The target was a bacterial GCN5-related N-acetyltransferase.

Target sequence: MLLKTDRLTIRHIVADDWKSIKAIWVDFRADAFSQYDKPHNTDDEDVRERIAKWAANSGREHLFFAVCLGDTVIGYATFHIREDSYELGYCFHSAYHGKGYAKESLTALFDYLATLGITKFTAGTAIQNIPSVSLLKSLGFQLIGTEDVSFYQDAQGNDIVFEGGIFELNTAR

Starting minibinder sequence: MKLKEAFERAYKRMEKFMDKEELKELKEFLEEFLENPKGKAKTLREFRIEMRRITGIALRDAKDINDAVDKVLRE

The predicted pose of the binder on its target:
Amino acid sequence: MLLKTDRLTIRHIVADDWKSIKAIWVDFRADAFSQYDKPHNTDDEDVRERIAKWAANSGREHLFFAVCLGDTVIGYATFHIREDSYELGYCFHSAYHGKGYAKESLTALFDYLATLGITKFTAGTAIQNIPSVSLLKSLGFQLIGTEDVSFYQDAQGNDIVFEGGIFELNTAR
Amino acid sequence: MKLKEAFERAYKRMEKFMDKEELKELKEFLEEFLENPKGKAKTLREFRIEMRRITGIALRDAKDINDAVDKVLRE
């Protein structure tokens, strides 16, 4: 599978993408909203293992896509299967933020997935992550509620809790 | 679906994309919960928070695991 947009190509992740994905995860550590995501393990062997699994399993149940500008992997999108929907995740290297690449690629992916009968999606992001919330709304997601989320604990072992938005999209029709 | 079956199904799906350190933490949490449910999470909310912390994945839509956990915690 290979999707083309005005500026991008989109394909399933392959094992050799691991260095590019590691670079995106390392870059994300400096993101203003990194506190609202699970920290990514960036050890070379662990990244290789995870991306090899993503490549081997993409299209079986879960879906893992690389978003490319020319030969450069600038971001990725993940779709984890749920009972009757797919949960969207994505991350783009900060050098490529603010240029409409995420919306361009995700719009093409939703169109492609609709041809496969996949039309129901969820996404979660902190309500304080304004760029992410804005992107999801621009793609047609609706905020339907919130839930407590925690990825970090304080020195006493108590969860540091934040409000995660629950977003839904149905592209059918 | 029984709790152990729900956990085995969830683990099988997640092992396809999680690294070995994450899978170890997940397995330990699930096994400890099976032995002493209220020792690790007293409510479904607490269970979901911990699972999201370990896996990065929202479980609110996974009806089989939510129903099985909720049933055990209400006992």
């Amino acid at each position: 599978m290979l999707l083309k947009t005005d500026r991008l190509t989109i394909r399933h992740i392959v094992a050799d993408d691991w260095k590019s994905i590691k670079a995106i995860w390392v870059d994300f550590r400096a993101d203003a909203f990194s506190q609202y995501d699970k920290p990514h393990n960036t050890d070379d062997e662990d990244v290789r293992e995870r991306i090899a699994k993503w490549a081997a399993n993409s299209g079986r149940e879960h879906l893992f896509f690389a978003v490319c500008l020319g030969d450069t992997v600038i971001g990725y999108a993940t779709f984890h299967i749920r009972e009757d929907s797919y949960e969207l995740g994505y991350c783009f290297h900060s050098a490529y933020h603010g240029k409409g690449y995420a919306k361009e690629s995700l719009t093409a992916l939703f169109d492609y997935l609709a041809t496969l009968g996949i039309t129901k999606f969820t996404a979660g992001t902190a309500i304080q992550n304004i760029p992410s919330v804005s992107l999801l709304k621009s793609l047609g997601f609706q905020l339907i509620g919130t839930e407590d989320v925690s990825f970090y604990q304080d020195a006493q072992g108590n969860d540091i809790v934040f409000e995660g938005g629950i977003f839904e999209l149905n592209t059918a029709r | 679906m029984k709790l152990k079956e729900a956990f085995e199904r969830a683990y099988k799906r997640m092992e396809k994309f999680m690294d070995k350190e994450e899978l170890k933490e997940l397995k330990e949490f699930l096994e400890e919960f099976l032995e002493n449910p209220k020792g690790k999470a007293k409510t479904l909310r607490e269970f979901r928070i911990e699972m999201r912390r370990i896996t990065g994945i929202a479980l609110r839509d996974a009806k089989d695991i939510n129903d099985a956990v909720d049933k055990v915690l209400r006992e």

All structures and effects on binding described here were predicted computationally, and none was measured in the laboratory.

The binder replacement T55V was predicted to be strongly deleterious relative to the starting design, which remained the parent. T55, in helix 3, had only grazed target K38. Valine has a similar shape but carries a methyl group in place of the hydroxyl, and with it the binder could not be placed reliably on the target. The hydroxyl may matter to the local structure, but the contacts did not explain so large an effect.

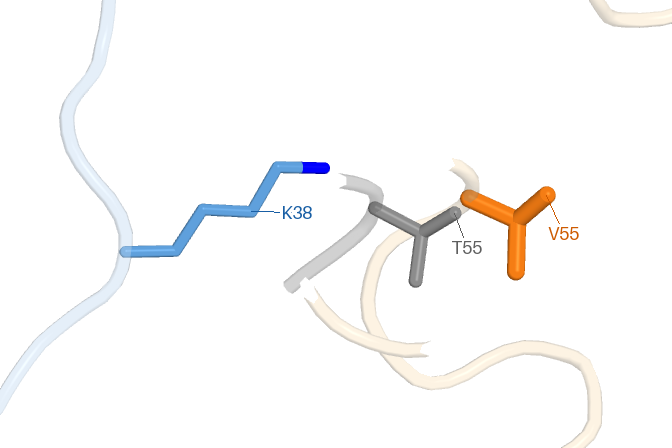
Binder replacement T55V beside target K38, with the old side chain in gray, the new one in orange and target residues in blue. Each close-up shows one of several predicted models, with close polar atoms joined by dashes; a bond that most other predictions lack is treated as absent in the text.

With D61N, predicted affinity fell. Binder D61 lay in a loop at the fringe of target E83 and T122, and the uncharged asparagine stayed similarly peripheral while also brushing target S85. Elsewhere, binder D19 gained a hydrogen bond to target N41 and binder R53 a salt bridge to target D159, but binder I57 lost its contact with target R82. The aspartate may help to position its loop, and it was retained.

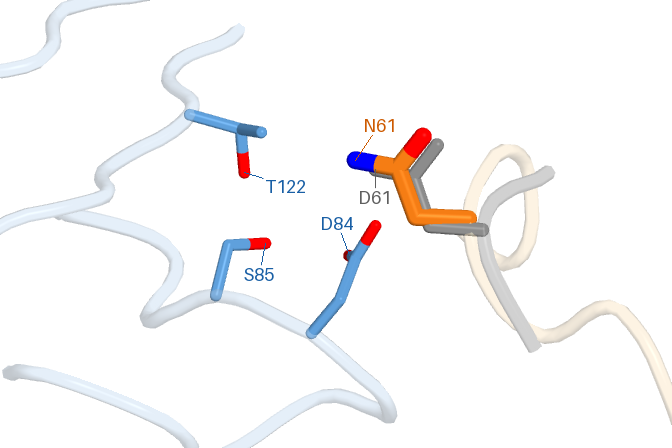
Binder replacement D61N with target D84, S85 and T122.

The double replacement R13N/E35K was predicted to be beneficial and became the parent. In helix 1, binder R13 had formed a salt bridge with target E61 and a backbone hydrogen bond with target H62. The shorter, neutral asparagine gave up the salt bridge and hydrogen-bonded to H62. Binder position 35, in helix 2, made no consistent target contact as either residue, and binder K20 lost a backbone hydrogen bond to target E49. Asparagine may fit better beside H62, or the charge reversal may have acted indirectly; the two contributions were not separated.

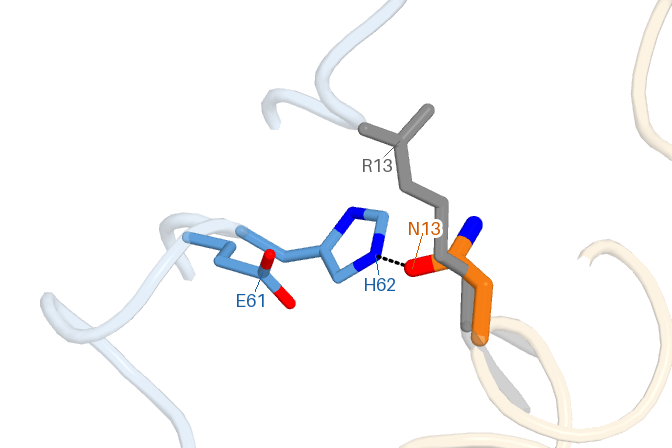
Binder replacement R13N with target E61 and H62.

F17L lowered predicted affinity and was not kept. Binder F17, in the loop after helix 1, rested against target H62, F64 and H80 and made backbone hydrogen bonds with target R50 and W54. Leucine preserved only the contacts with H62 and F64, and binder A58 lost its backbone hydrogen bonds to target R82 and E87. A smaller aliphatic side chain probably cannot span this group of aromatic residues as a phenyl ring does.

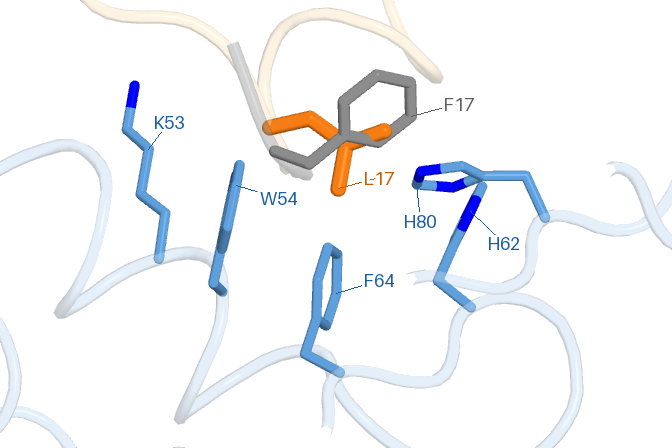
Binder replacement F17L among target K53, W54, H62, F64 and H80.

K20M was predicted to be neutral, leaving the parent unchanged. Binder K20, in helix 2, lay against target E49, and methionine did the same. This suggests that a long, flexible side chain was sufficient here and that the positive charge contributed little.

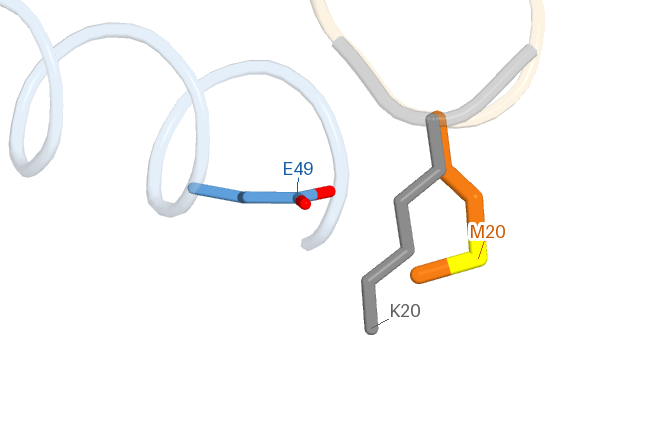
Binder replacement K20M beside target E49.

For N13E, predicted affinity stayed about level, and asparagine was retained. Glutamate kept the hydrogen bond to target H62 and added close contact with it, but also brought a negative charge near target E61. These effects may have offset each other. The backbone hydrogen bonds from binder A58 to target R82 and E87 disappeared as well, so their loss did not always carry a predicted cost.

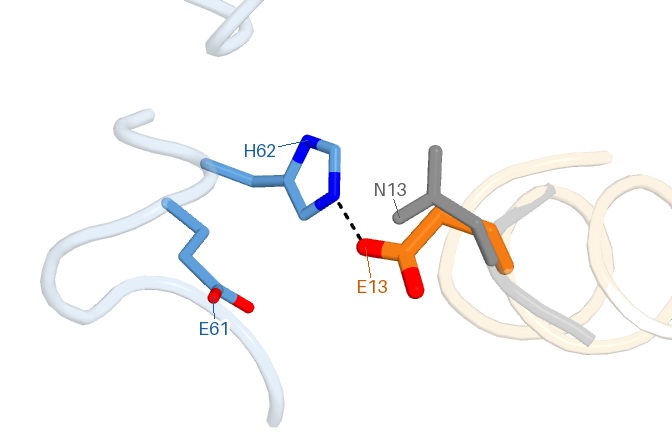
Binder replacement N13E with target E61 and H62.

R53L was predicted to be deleterious and was discarded. Binder R53, in helix 3, made only glancing contact with target K38, S150 and F151. Leucine settled against F151, and both it and binder I54 formed backbone hydrogen bonds with K38. These added contacts did not account for the decline. One possibility is that the arginine's charge suited a region of the target containing the acidic E147, D148 and D159.

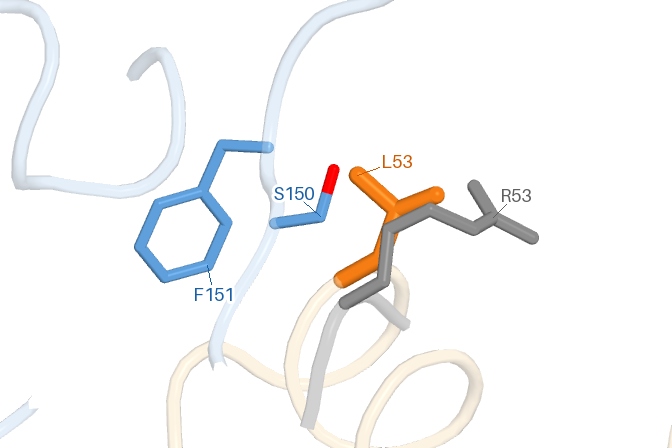
Binder replacement R53L with target S150 and F151.

The charge reversal E21R left predicted affinity essentially unchanged and was not carried forward. In helix 2, binder E21 had sat near the like-charged target D46. Arginine turned this into a salt bridge, and binder K20 regained its backbone hydrogen bond to target E49. The new ion pair may have been worth little because water competes well for surface charges.

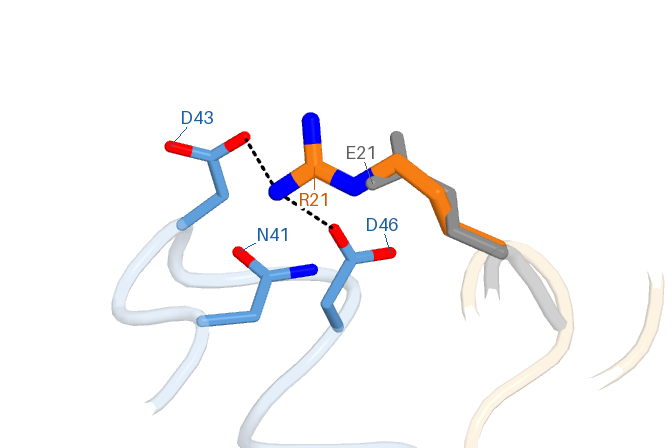
Binder replacement E21R with target N41, D43 and D46.

With F17T/R53W, predicted affinity fell sharply, and the parent stood. Threonine at binder position 17 kept the same target partners as phenylalanine, although it offers much less nonpolar surface. Tryptophan at position 53 exchanged the arginine's marginal contacts for a backbone hydrogen bond to target K38 and packing against target Q153. Binder E22 gained close contact with K38, but the binder lost the salt bridge from D19 to target R50, the contact from K20 to target E49 and the backbone hydrogen bond from A58 to target R82. The decline could not be assigned to either replacement alone.

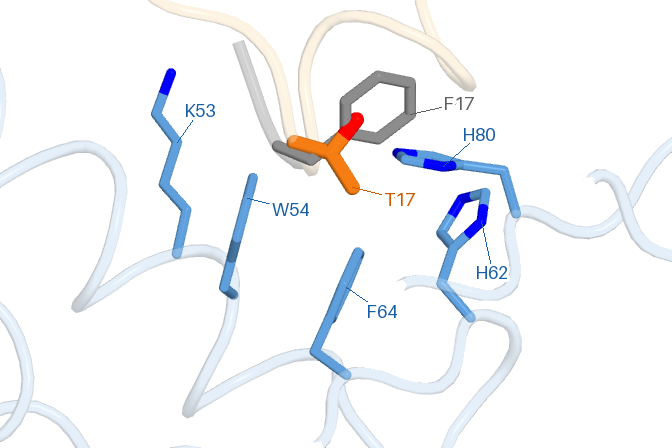
Binder replacement F17T among target K53, W54, H62, F64 and H80.

D19H was predicted to be deleterious and was not adopted. The binder loop residue D19 had lain along target R50 and formed a salt bridge with it, whereas histidine contacted and hydrogen-bonded to target D46. Binder F17 also lost its backbone hydrogen bond to R50, and binder K20 parted from target E49. Pairing a carboxylate with R50 probably helped to hold this stretch of the binder against the target helix.

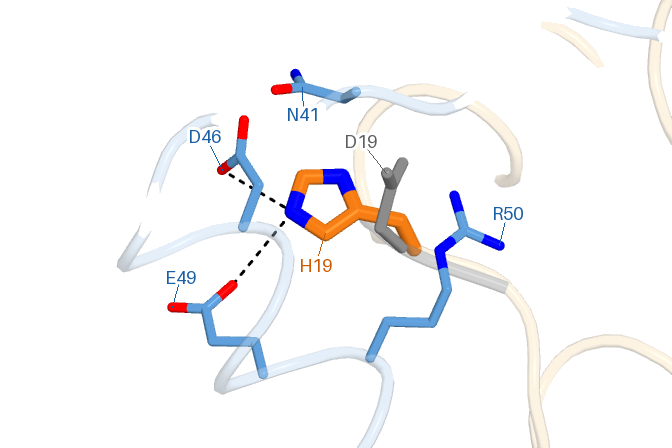
Binder replacement D19H with target N41, D46, E49 and R50.

The variant F17Y/E22L had lower predicted affinity, and neither replacement was kept. Tyrosine maintained the ring contacts with target H62, F64 and H80 and the backbone hydrogen bond to W54, but not that to R50. In helix 2, binder E22 had formed salt bridges with target K38 and R50, while leucine merely leaned against K38. Also lost were the links from binder K16, D19 and A58 to target N57, R50 and R82, respectively, although binder R53 gained a backbone hydrogen bond to K38. Reduced charge pairing around R50 is a plausible cause, but the tyrosine hydroxyl may also have contributed.

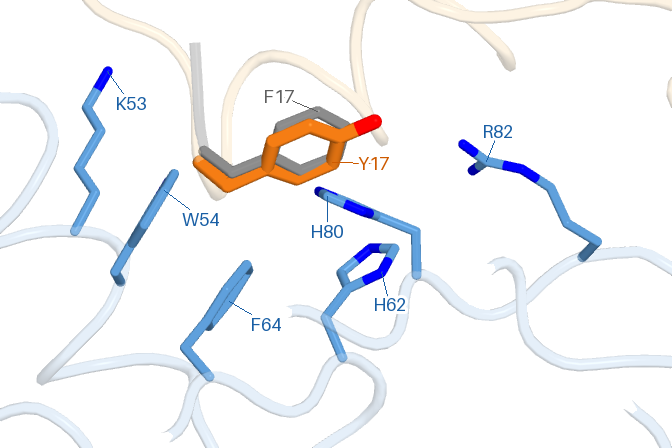
Binder replacement F17Y among target K53, W54, H62, F64, H80 and R82.

K20H made no appreciable difference to predicted affinity, so lysine stayed. Where lysine had simply rested against target E49, histidine hydrogen-bonded to target D46 and E49 and added a backbone hydrogen bond with E49. Together with K20M, this pointed to a tolerant position at which extra polar contacts brought little net gain.

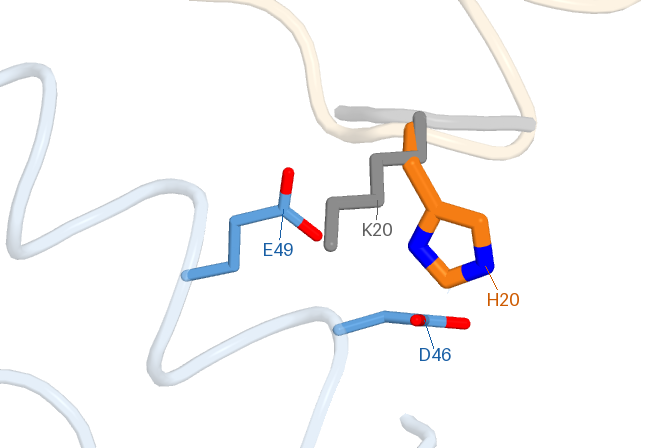
Binder replacement K20H with target D46 and E49.

F17Q was predicted to be strongly deleterious and was rejected. Glutamine still reached target H62 and H80 and hydrogen-bonded to the latter, but lost the contact with target F64 and the backbone hydrogen bond to W54. Binder K16 no longer lay against target N57, and binder A58 lost its backbone hydrogen bonds, while binder R53 gained a salt bridge to target D159. A flexible polar amide appeared to be a poor substitute for a broad hydrophobic ring.

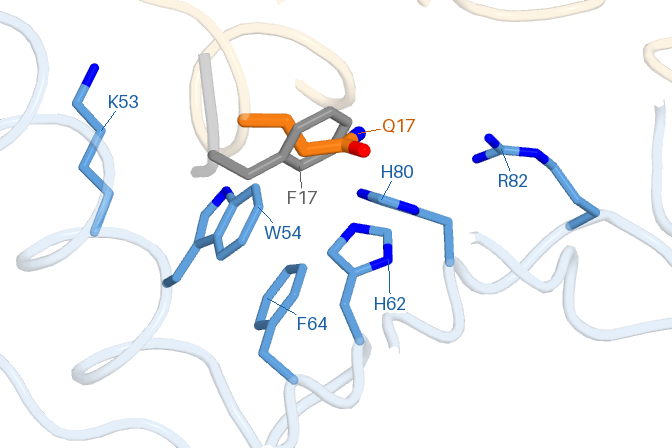
Binder replacement F17Q among target K53, W54, H62, F64, H80 and R82.

Predicted affinity dropped steeply with T55E, and threonine was retained. Like threonine, glutamate only skimmed target K38. Binder R48 gained a salt bridge to target E147, and binder R53 gained a hydrogen bond to target S150 and a salt bridge to D159, so the contacts offered no explanation. Given the similar outcome of T55V, a small hydroxyl-bearing residue may be needed to shape this end of helix 3.

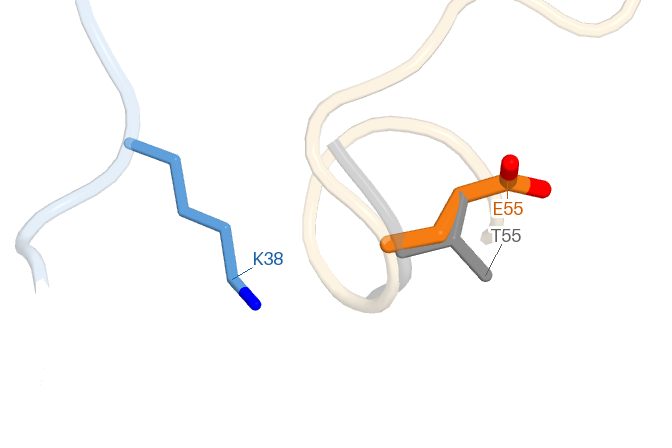
Binder replacement T55E beside target K38.

R52N/I54Y, in helix 3, was predicted to be strongly deleterious and did not displace the parent. Binder R52 had paired with target E147 while lying across target V149 and F151, and the shorter asparagine scarcely reached them. Binder position 54 remained at the margin of target K38. New salt bridges joined binder R48 and R53 to target E147 and D159, respectively, and binder D61 met target R82, but binder A58 lost its backbone hydrogen bonds. Losing the reach and charge of R52 offers a likely explanation, although a cost from the bulky tyrosine could not be excluded.

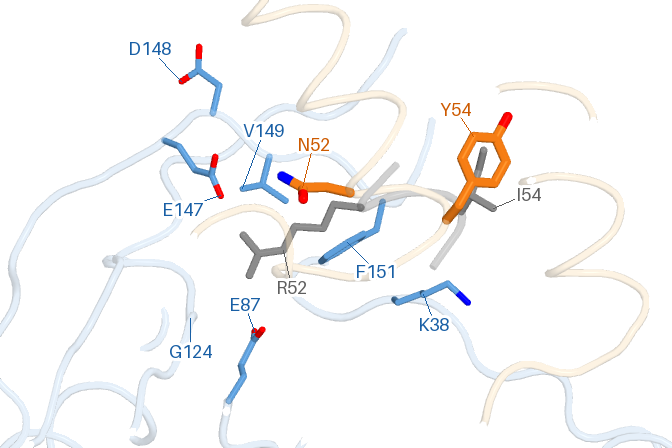
Binder replacements R52N/I54Y with target residues including K38, E147, D148, V149 and F151.

I57Y was predicted to be neutral and was not carried forward. Binder I57, in the loop after helix 3, sat against target H80 and R82. Tyrosine kept the contact with H80, added a hydrogen bond to it and exchanged R82 for target E87. The site evidently had room for a ring, but the rearrangement brought no net predicted benefit.

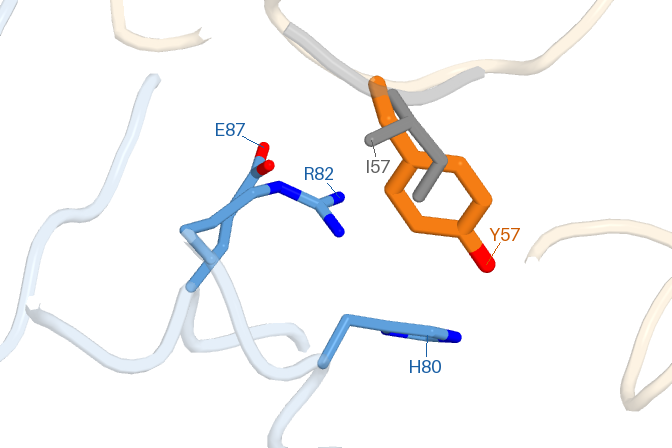
Binder replacement I57Y with target H80, R82 and E87.

With I57L, predicted affinity rose, and this variant became the parent. Leucine kept the contact with target H80 and shifted from target R82 to E87. Because tyrosine had made the same switch without benefit, the change of partner alone did not explain the gain. Leucine branches farther from the backbone than isoleucine and is smaller than tyrosine, so it may fit this surface, or the loop conformation, more comfortably.

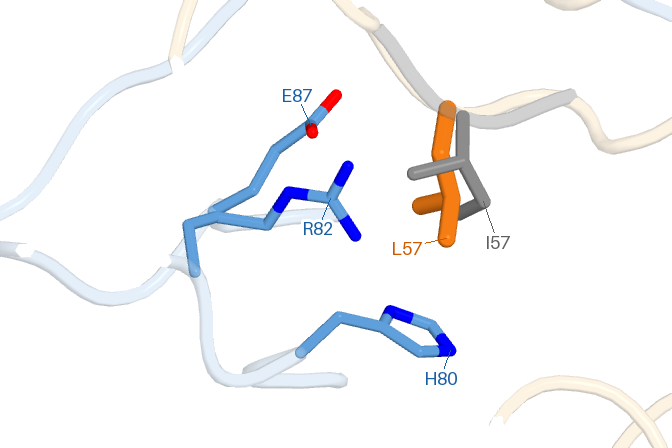
Binder replacement I57L with target H80, R82 and E87.

The best design overall was R13N/E35K/I57L, which had higher predicted affinity than the starting design and a confidently modelled interface.

Final sequence: MKLKEAFERAYKNMEKFMDKEELKELKEFLEEFLKNPKGKAKTLREFRIEMRRITGLALRDAKDINDAVDKVLRE

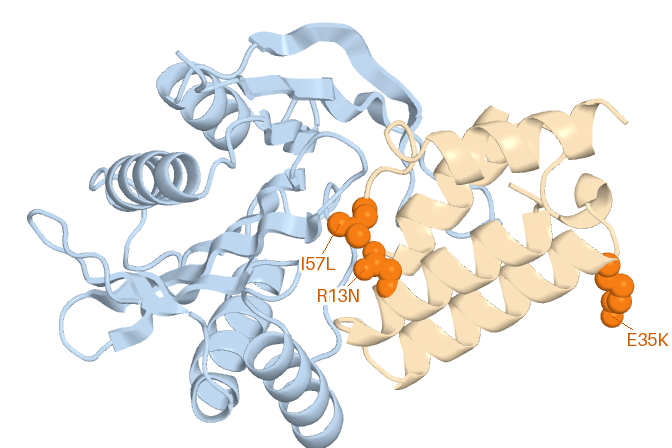
The final complex, with the target in pale blue, the binder in pale orange and the side chains changed by R13N/E35K/I57L as orange spheres.

Taken together, the predictions favored phenylalanine at binder position 17, set against target H62, F64 and H80. Leucine and especially glutamine were unfavorable there, as were the double variants containing threonine or tyrosine. Nearby, they favored acidic binder residues facing basic ones on the target, with D19 at target R50 and E22 at target K38 and R50. In helix 3, they favored the long, positive R52 spanning target E147, V149 and F151, although the evidence for both E22 and R52 came from double replacements. Leucine was preferred at binder position 57, against target H80 and E87, and a hydrogen-bonding asparagine or glutamate suited position 13, beside target H62. The final model also contained salt bridges from binder K16 to target E61 and from binder R45 to target D148, which were not tested by replacement.

The predictions argued against replacing binder R53 with leucine, T55 with valine or glutamate, or D61 with asparagine, even though these residues made little direct contact. Binder positions 20 and 21 tolerated the changes tried. Added hydrogen bonds and salt bridges did not reliably raise predicted affinity, which was better served by preserving the aromatic anchor and the charge pairs around target R50 and E147 while refining side-chain shape.